Antibody Fv variants against a VapC family toxin

The target was a type II toxin-antitoxin system VapC family toxin from Pseudomonadota.

Target sequence: MEYLLDTNIVGYLLQGVASNKLKNKLMMVNPDSVFISQITHAEIVYGLEKGGNIPKHIDRVNSFLETLSILDWDDQCAHAYGKVRNELRLQGVTVQSMDLMIGAHALGHHLILVSNDHIFDHFKQFGLVLENWQI

Starting Fv, numbered sequentially along each chain: VH: EVQLVESGGGLVQPGGSLRLSCAASGFTSTFSSTNWVRQAPGKGLEWVGQIQSYGEYITTHYAESVKGRFTISRDDSKNSLYLQMNSLKTEDTAVYYCARLYQRGRIFKVYWGQGTTVTVSS VL: DIVMTQTPLSLSVTPGQPASISCKSSQSVLNEFGRTLLNWVLQKPGQSPQRLIYEVSFRDSGVPDRFSGSGSGTDFTLKISRVEAEDVGVYYCMQKREGSTFGQGTKLEIK

Modelled complex:
Amino acid sequence: MEYLLDTNIVGYLLQGVASNKLKNKLMMVNPDSVFISQITHAEIVYGLEKGGNIPKHIDRVNSFLETLSILDWDDQCAHAYGKVRNELRLQGVTVQSMDLMIGAHALGHHLILVSNDHIFDHFKQFGLVLENWQI
Amino acid sequence: EVQLVESGGGLVQPGGSLRLSCAASGFTSTFSSTNWVRQAPGKGLEWVGQIQSYGEYITTHYAESVKGRFTISRDDSKNSLYLQMNSLKTEDTAVYYCARLYQRGRIFKVYWGQGTTVTVSS
Amino acid sequence: DIVMTQTPLSLSVTPGQPASISCKSSQSVLNEFGRTLLNWVLQKPGQSPQRLIYEVSFRDSGVPDRFSGSGSGTDFTLKISRVEAEDVGVYYCMQKREGSTFGQGTKLEIK
């Protein structure tokens, strides 16, 4: 099975507050099957810029990135995004753009989304498989 | 096609300098992690150092045996990495490999060059 | 420095028989993200090294399933369930937790 880590999950790992459950799941799953979106990668770069690009922080991010792959946000994501955004609009469900892009990434590439954010429950109607590795 | 090619090896006297190149092609990621690894004649593999590139930021790490004498650098215009070796000693005689981690899409591999030979002898 | 110690340093194996290589690290190679940064590298005669197994137990692409890695803490093992003639070469464990260090290598030969 292939997994997409959402931005919050990556945040827990980089900030050193990842649960034992999350670390144990990562230990058991092949690194070649664990992904982050380029959207999440953009948030990592922003975090480094905000923190002043301290070498210690860059080293930590490099160590993290060596253990997974980054997936581009592509045509499959765009088509999933358009469908999901319009259907949720018609249902009166408000979702932030970042979450729409991440959820569309998981749907478009048929990935299990790893997240503890309940906003993604709205994506299950489109076939999203959601797992919470933090709690 | 993803490929690494080392070059710049040769014969040099003790105390001399030499610059090795690692030319990369087919790599499309802005994050890269490249290691220099050497192998003395008849011996095992020995890590020399690492360069990690993350956008415009470069971090380098070195084995204690070469720290202060060797420098790893990048030339963005030529898609190349360099190993500058100064104050060379006879124990630096080895085949030098570059090895690069490539993580793009569903590719998760380490690529190795063919090696280039450095001989430090009077 | 994390020291990697391999045993044995040489193996001579009849084709079709199993082989086992032990690797011990002088300290933990587990990182803060739950990853155990222990790899196995093979150098076949006359070739560049190639990664076989990463993070203890995961086979690299194209590596036959007769190769398996295991271990935890500071003790790790590479096993070949049925040695083939193409498996000859020198096997290295290496750690990536703190810089990198290779074990001494284990030369595998067919008898």
């Amino acid at each position: 099975m292939e997994y997409l880590l959402d931005t919050n999950i990556v945040g827990y790992l980089l900030q050193g507050v990842a649960s034992n459950k999350l670390k144990n799941k990562l230990m058991m799953v092949n690194p070649d099957s664990v992904f982050i979106s380029q959207i999440t990668h953009a948030e990592i770069v922003y975090g480094l810029e905000k923190g002043g690009n301290i070498p210690k922080h860059i080293d930590r991010v490099n160590s993290f990135l060596e253990t997974l792959s980054i997936l581009d946000w592509d045509d499959q994501c765009a088509h999933a995004y358009g469908k999901v955004r319009n259907e949720l609009r018609l249902q009166g469900v408000t979702v932030q753009s970042m979450d729409l892009m991440i959820g569309a990434h998981a749907l478009g590439h048929h990935l299990i989304l790893v997240s503890n954010d309940h906003i993604f429950d709205h994506f299950k109607q489109f076939g999203l498989v959601l797992e919470n590795w933090q709690i | 096609e993803v490929q690494l090619v080392e070059s710049g090896g040769g014969l040099v006297q003790p105390g001399g300098s030499l610059r090795l190149s690692c030319a990369a092609s087919g790599f499309t990621s802005t994050f890269s992690s490249t290691n220099w690894v050497r192998q003395a004649p008849g011996k095992g593999l020995e890590w020399v150092g690492q360069i990690q590139s993350y956008g415009e930021y470069i971090t380098t790490h070195y084995a204690e045996s070469v720290k202060g004498r060797f420098t790893i650098s990048r030339d963005d215009s030529k898609n190349s990495l360099y190993l500058q070796m100064n104050s060379l000693k006879t124990e630096d005689t080895a085949v030098y490999y570059c090895a690069r981690l490539y993580q793009r899409g569903r590719i998760f591999k380490v690529y190795w060059g063919q090696g280039t030979t450095v001989t430090v002898s009077s | 420095d994390i020291v990697m110690t391999q045993t044995p340093l040489s193996l001579s194996v009849t084709p079709g028989q199993p082989a086992s290589i032990s690797c011990k690290s002088s300290q933990s190679v587990l990182n803060e993200f739950g990853r155990t940064l222990l790899n196995w590298v093979l150098q076949k005669p006359g070739q560049s090294p190639q990664r076989l197994i990463y993070e203890v137990s995961f086979r690299d692409s194209g590596v036959p399933d007769r190769f398996s890695g295991s271990g935890s803490g500071t003790d790790f093992t590479l096993k070949i369930s049925r040695v083939e003639a193409e498996d000859v070469g020198v096997y290295y464990c290496m750690q990536k937790r703190e810089g990198s260090t290779f074990g001494q290598g284990t030369k595998l030969e067919i008898k």

All structures and effects on binding were computed, not measured.

Design 1. Light-chain N31->Q was predicted to weaken binding greatly. The original asparagine in CDR-L1 only grazed target T67, and the variant could not be placed reliably on the target. So slight a contact did not explain the loss, and the starting Fv remained the current lead.

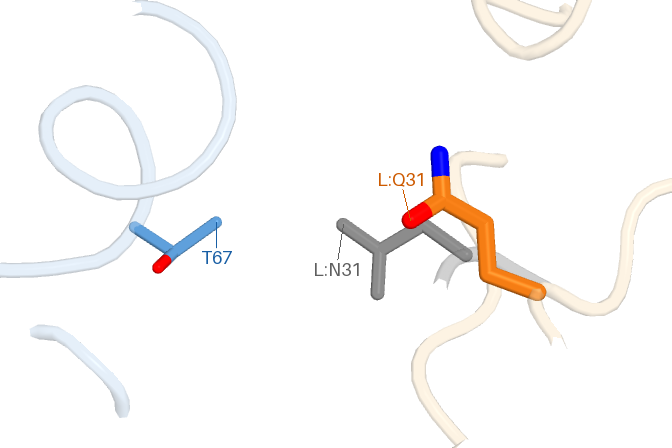
Light-chain N31->Q near target T67, overlaid on the earlier pose, with the old side chain gray, the new one orange and the target blue. These views use one predicted model apiece and draw its polar contacts as dashes; a bond that most other predictions lack is treated as absent in the text.

Design 2. For predicted binding, heavy-chain G105->H was essentially inconsequential. The CDR-H3 glycine had brushed target F35 and S69 through L71, while histidine found no stable partner. Neighboring heavy-chain R106 gained contacts with target L71 and H109 but stopped packing against E2. The edit was not kept.

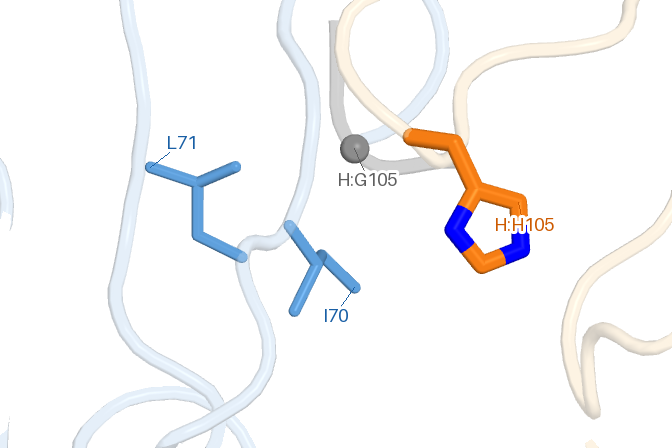
Heavy-chain G105->H beside target I70 and L71.

Design 3. With heavy-chain F31->Y + light-chain R35->N, the modelled hold on the target was weaker. In CDR-H1, tyrosine traded packing against target E66 for a hydrogen bond to the N62 backbone. In CDR-L1, asparagine lost arginine's hydrogen bonds to the target backbone at L26, V29 and T67, and rested only against T67. Neither edit was isolated or retained.

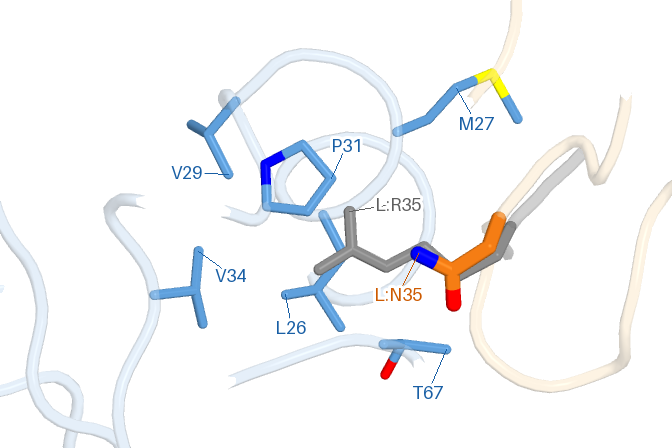
Light-chain R35->N among target L26, V29, P31 and T67.

Design 4. Heavy-chain G105->N improved predicted binding. Where glycine had made only glancing contact, asparagine paired backbone to backbone with target strand residue I70, packed against L71 and D72, and hydrogen-bonded to D72's backbone and side chain. A short amide probably suited these polar groups. This design became the current lead.

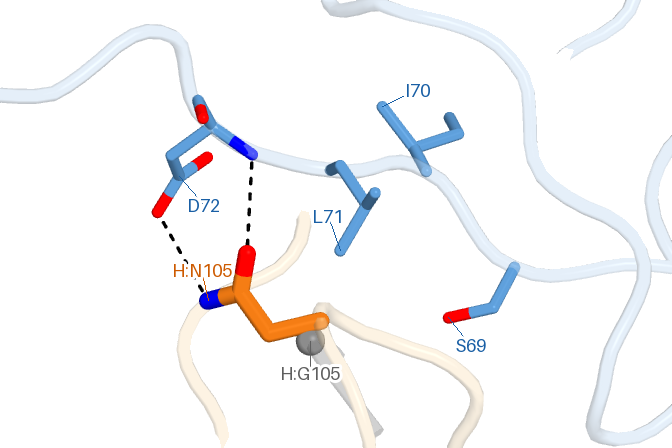
Heavy-chain G105->N along target S69, I70, L71 and D72.

Design 5. For computed binding, light-chain F33->L + F58->N was very harmful. In CDR-L1, F33 had lain against target L13, L14, R60, S63 and F64, while F58 in CDR-L2 had covered target V29 through P31. No reliable pose emerged. Lost aromatic packing was a plausible cause, though it could not be assigned to either site.

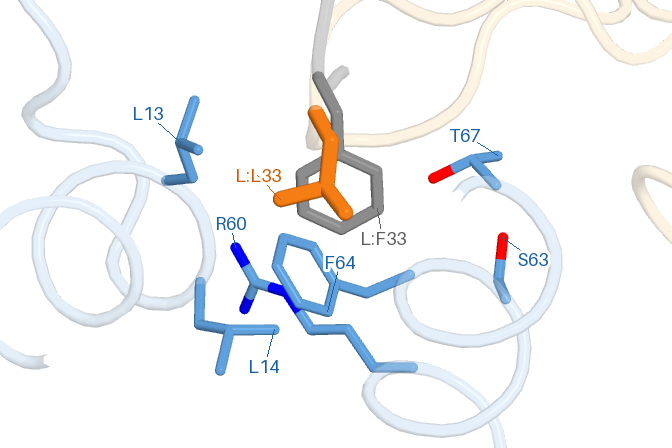
Light-chain F33->L with target L13, L14, R60, S63 and F64.

Design 6. In the heavy-chain F108->Y + light-chain G34->E variant, the predicted hold was weaker. The CDR-H3 tyrosine preserved phenylalanine's packing and hydrogen-bonded to the target E66 backbone. The CDR-L1 glutamate pressed against target K23 and M27, which glycine had only skimmed. Light-chain R35 lost its bond to the target T67 backbone, but the contacts offered no clear explanation.

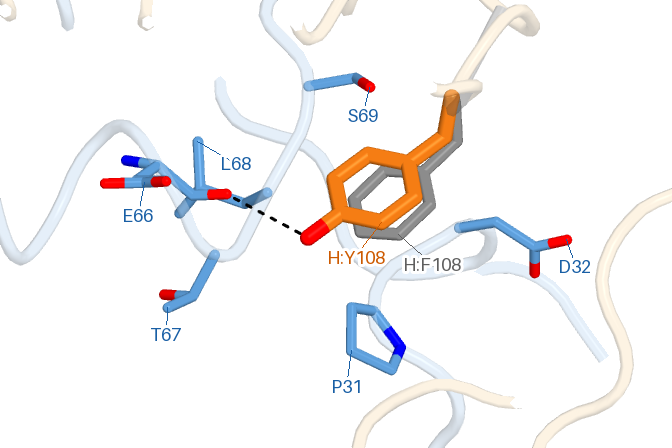
Heavy-chain F108->Y near target P31, D32, E66 and L68.

Design 7. Heavy-chain S53->E + Y54->G was predicted to improve binding. In CDR-H2, position 53 had no stable target contact before or after. Glycine gave up tyrosine's hydrogen bond to target H41 and its packing against H41, V45, L48, V61 and L65. Heavy-chain T30 newly met target I70, but this hardly explained the gain. Both edits entered the current lead.

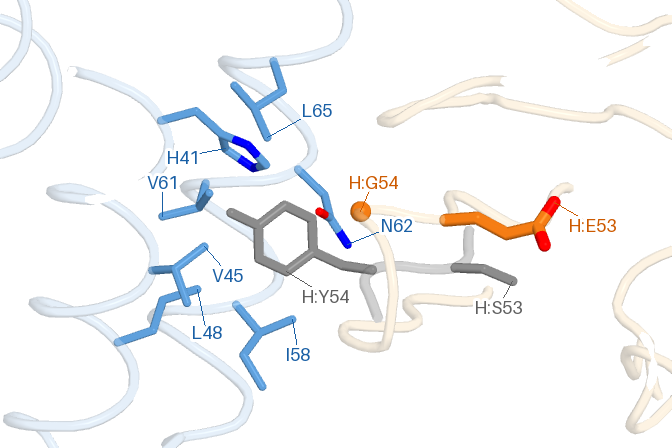
Heavy-chain S53->E + Y54->G with target H41, V45, L48, V61, N62 and L65.

Design 8. For modelled binding, light-chain G34->D was harmful. Aspartate formed a salt bridge with target K23 but lost glycine's backbone hydrogen bond with M27, and heavy-chain F31 came away from target N62 and E66. Glycine may have allowed a CDR-L1 shape worth more than the added charge pair.

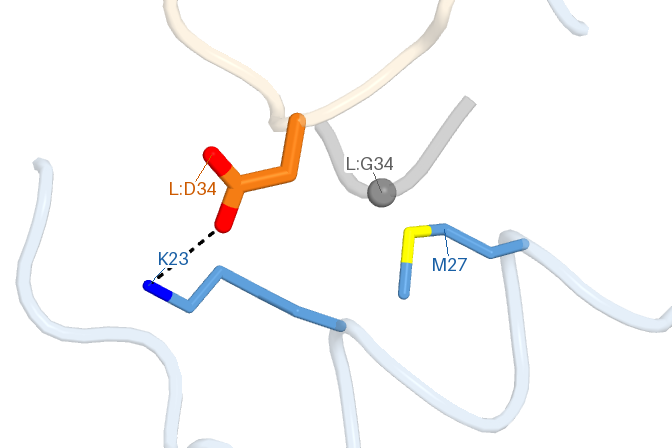
Light-chain G34->D beside target K23 and M27.

Design 9. With heavy-chain Q103->N + light-chain F58->W, the computed hold was about unchanged. The shorter CDR-H3 amide kept hydrogen bonds to the target backbone at L65 and L68, and the residue exchanged its E66 contacts for backbone pairing with target I70. Tryptophan covered the same target loop as phenylalanine. The pair was not carried forward.

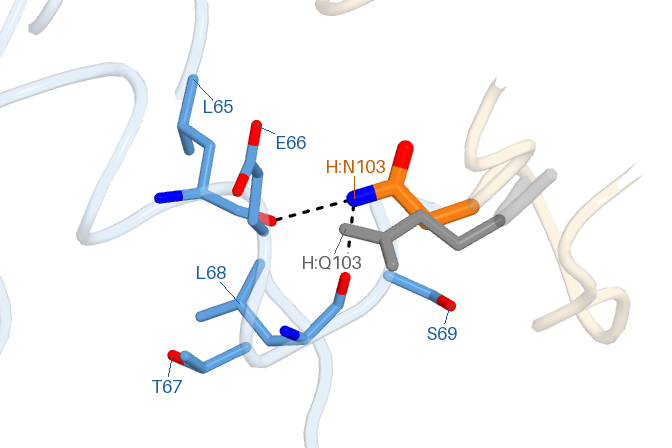
Heavy-chain Q103->N alongside target L65 through S69.

Design 10. Light-chain R35->K weakened predicted binding. Lysine kept the charge and the hydrogen bond to the target L26 backbone, but lost those to V29 and T67, along with packing against P31. Heavy-chain F31 also shifted toward target H41, V45 and L48. Positive charge alone was apparently not what this site rewarded.

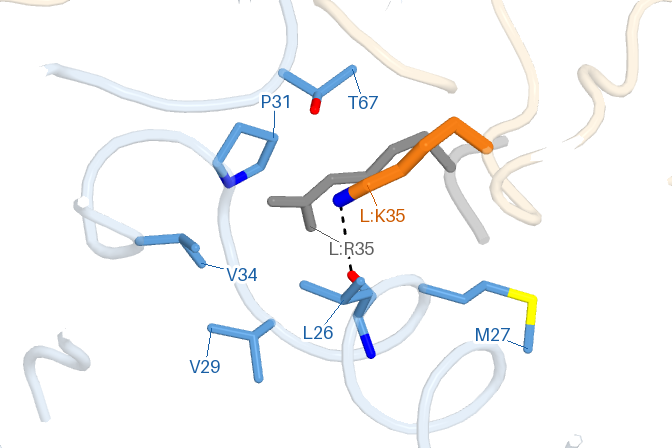
Light-chain R35->K among target L26, V29, P31 and T67.

Design 11. For expected binding, heavy-chain T30->Q + light-chain E55->F was detrimental. The CDR-H1 threonine had hydrogen-bonded to target Q38 and rested against I70, whereas glutamine made no lasting contact. In CDR-L2, phenylalanine kept contact with target P31 and added T67, whose backbone lost its bond to light-chain R35. Either edit could have been responsible.

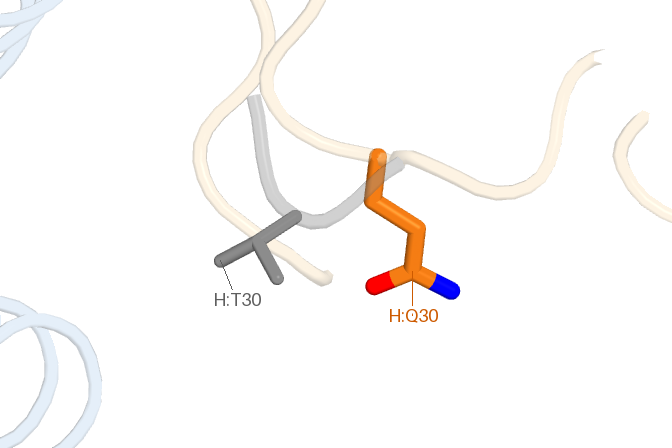
Heavy-chain T30->Q, with the earlier binder overlaid on the new pose and no target residue near enough to draw.

Design 12. In the heavy-chain G54->L + Q103->N variant, the predicted hold was stronger. Glycine had merely grazed target N62, while leucine packed against the helical residues H41 and L65. Asparagine kept the bonds to the target backbone at L65 and L68 but released E66, which regained a hydrogen bond from heavy-chain Q50. The added hydrophobic packing may have helped, although neither edit was tested alone. This design became the current lead.

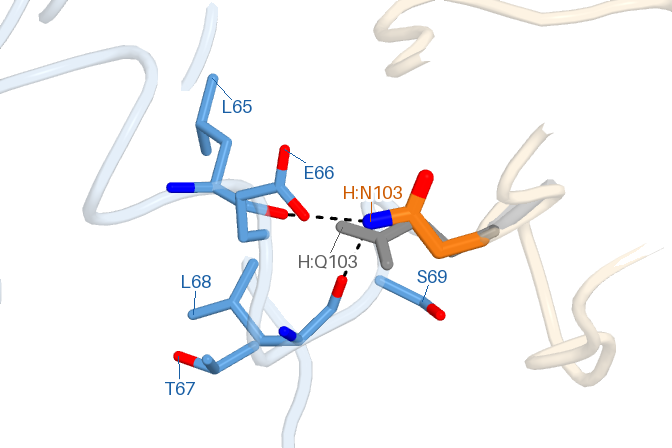
Heavy-chain Q103->N with target L65, E66, T67, L68 and S69.

Design 13. Heavy-chain R106->Y + I107->V had little effect on computed binding. In CDR-H3, tyrosine lost arginine's salt bridge to target E2 but still packed against E2 and F35, hydrogen-bonded to H109, and additionally reached L71. Valine preserved the backbone-mediated bond to target S69. Extra packing may have offset the lost charge pair, and the current lead stood.

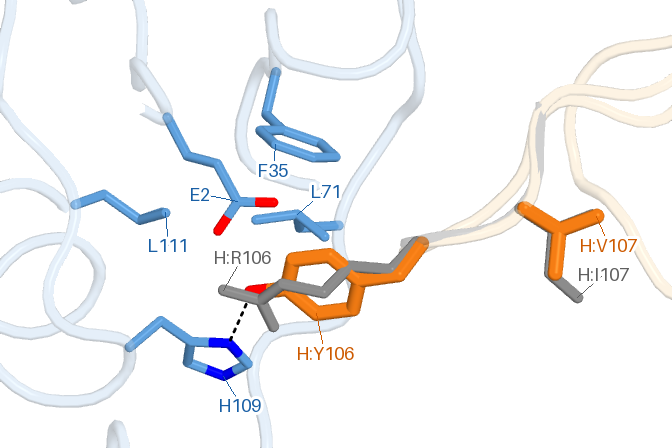
Heavy-chain R106->Y + I107->V near target E2, F35, L71 and H109.

Design 14. For predicted binding, heavy-chain Q52->H + N105->L was harmful. The CDR-H2 histidine maintained glutamine's contacts with target N62 and E66. Leucine lost asparagine's hydrogen bonds to target I70 and D72 and scarcely reached that segment, while heavy-chain T30 also disengaged. The missing polar contacts were a likely cause, though the histidine could have contributed.

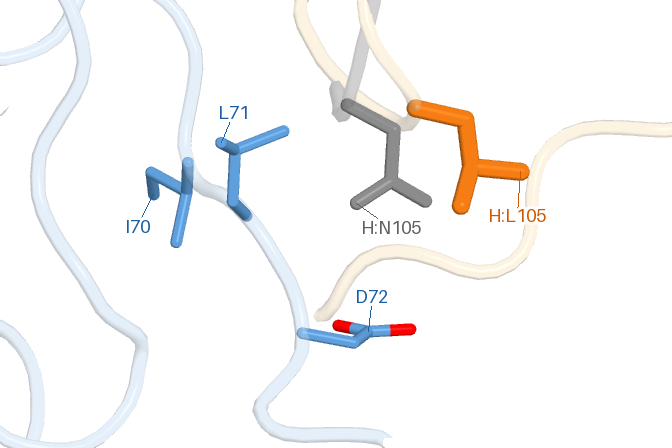
Heavy-chain N105->L beside target I70, L71 and D72.

Design 15. With light-chain F58->Y, the modelled hold was essentially unchanged. Tyrosine covered target V29, N30 and P31 as phenylalanine had, adding a hydrogen bond to the N30 backbone. The ring seemed to supply what this loop needed, with the new bond perhaps only replacing one to water. The edit was not adopted.

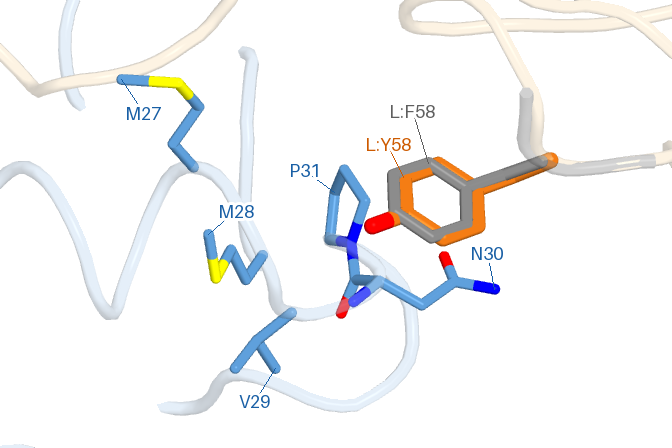
Light-chain F58->Y against target M27 through P31.

Design 16. Light-chain R35->L had no appreciable effect on predicted binding and was not kept. Leucine packed against target L26 and T67 without any of arginine's hydrogen bonds to the backbone. Those bonds therefore appeared dispensable here, perhaps because nonpolar packing compensated. The contacts did not explain why lysine, tested in an earlier lead, had been less well tolerated.

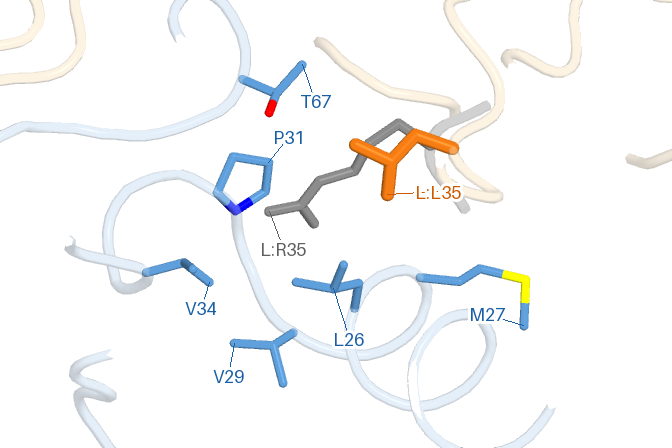
Light-chain R35->L among target L26, V29, P31 and T67.

Design 12 was the best overall, with a confidently modelled interface and far better predicted binding than the starting Fv. It carried heavy-chain S53->E + Y54->L + Q103->N + G105->N and an unaltered light chain.

Final sequence: VH: EVQLVESGGGLVQPGGSLRLSCAASGFTSTFSSTNWVRQAPGKGLEWVGQIQELGEYITTHYAESVKGRFTISRDDSKNSLYLQMNSLKTEDTAVYYCARLYNRNRIFKVYWGQGTTVTVSS VL: DIVMTQTPLSLSVTPGQPASISCKSSQSVLNEFGRTLLNWVLQKPGQSPQRLIYEVSFRDSGVPDRFSGSGSGTDFTLKISRVEAEDVGVYYCMQKREGSTFGQGTKLEIK

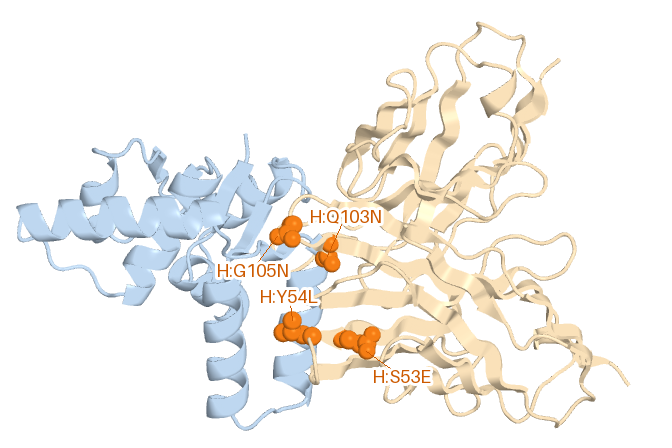
The whole final complex, with the target pale blue, the binder pale orange and side chains that differ from the start as orange spheres.

Overall, the predictions favored short polar side chains along target L65 through D72. Heavy-chain N105 was the only edit to help in isolation, and heavy-chain N103 bonded to the nearby target backbone. Target E66 was held by hydrogen bonds from heavy-chain S33, Q50 and Q52 and a salt bridge from light-chain K96. Around this polar center, the favored design placed hydrophobic side chains against the target's helices, at heavy-chain F31 and L54 and light-chain F33, and an aromatic ring at light-chain 58 over target V29 through P31. Heavy-chain 106 accepted arginine or tyrosine, and light-chain 35 arginine or leucine.

The predictions argued against glutamine at light-chain 31, aspartate in place of light-chain G34, and lysine at light-chain 35. Less certainly, because the edits were paired, they disfavored removing both rings at light-chain 33 and 58, lengthening heavy-chain T30, and putting leucine at heavy-chain 105.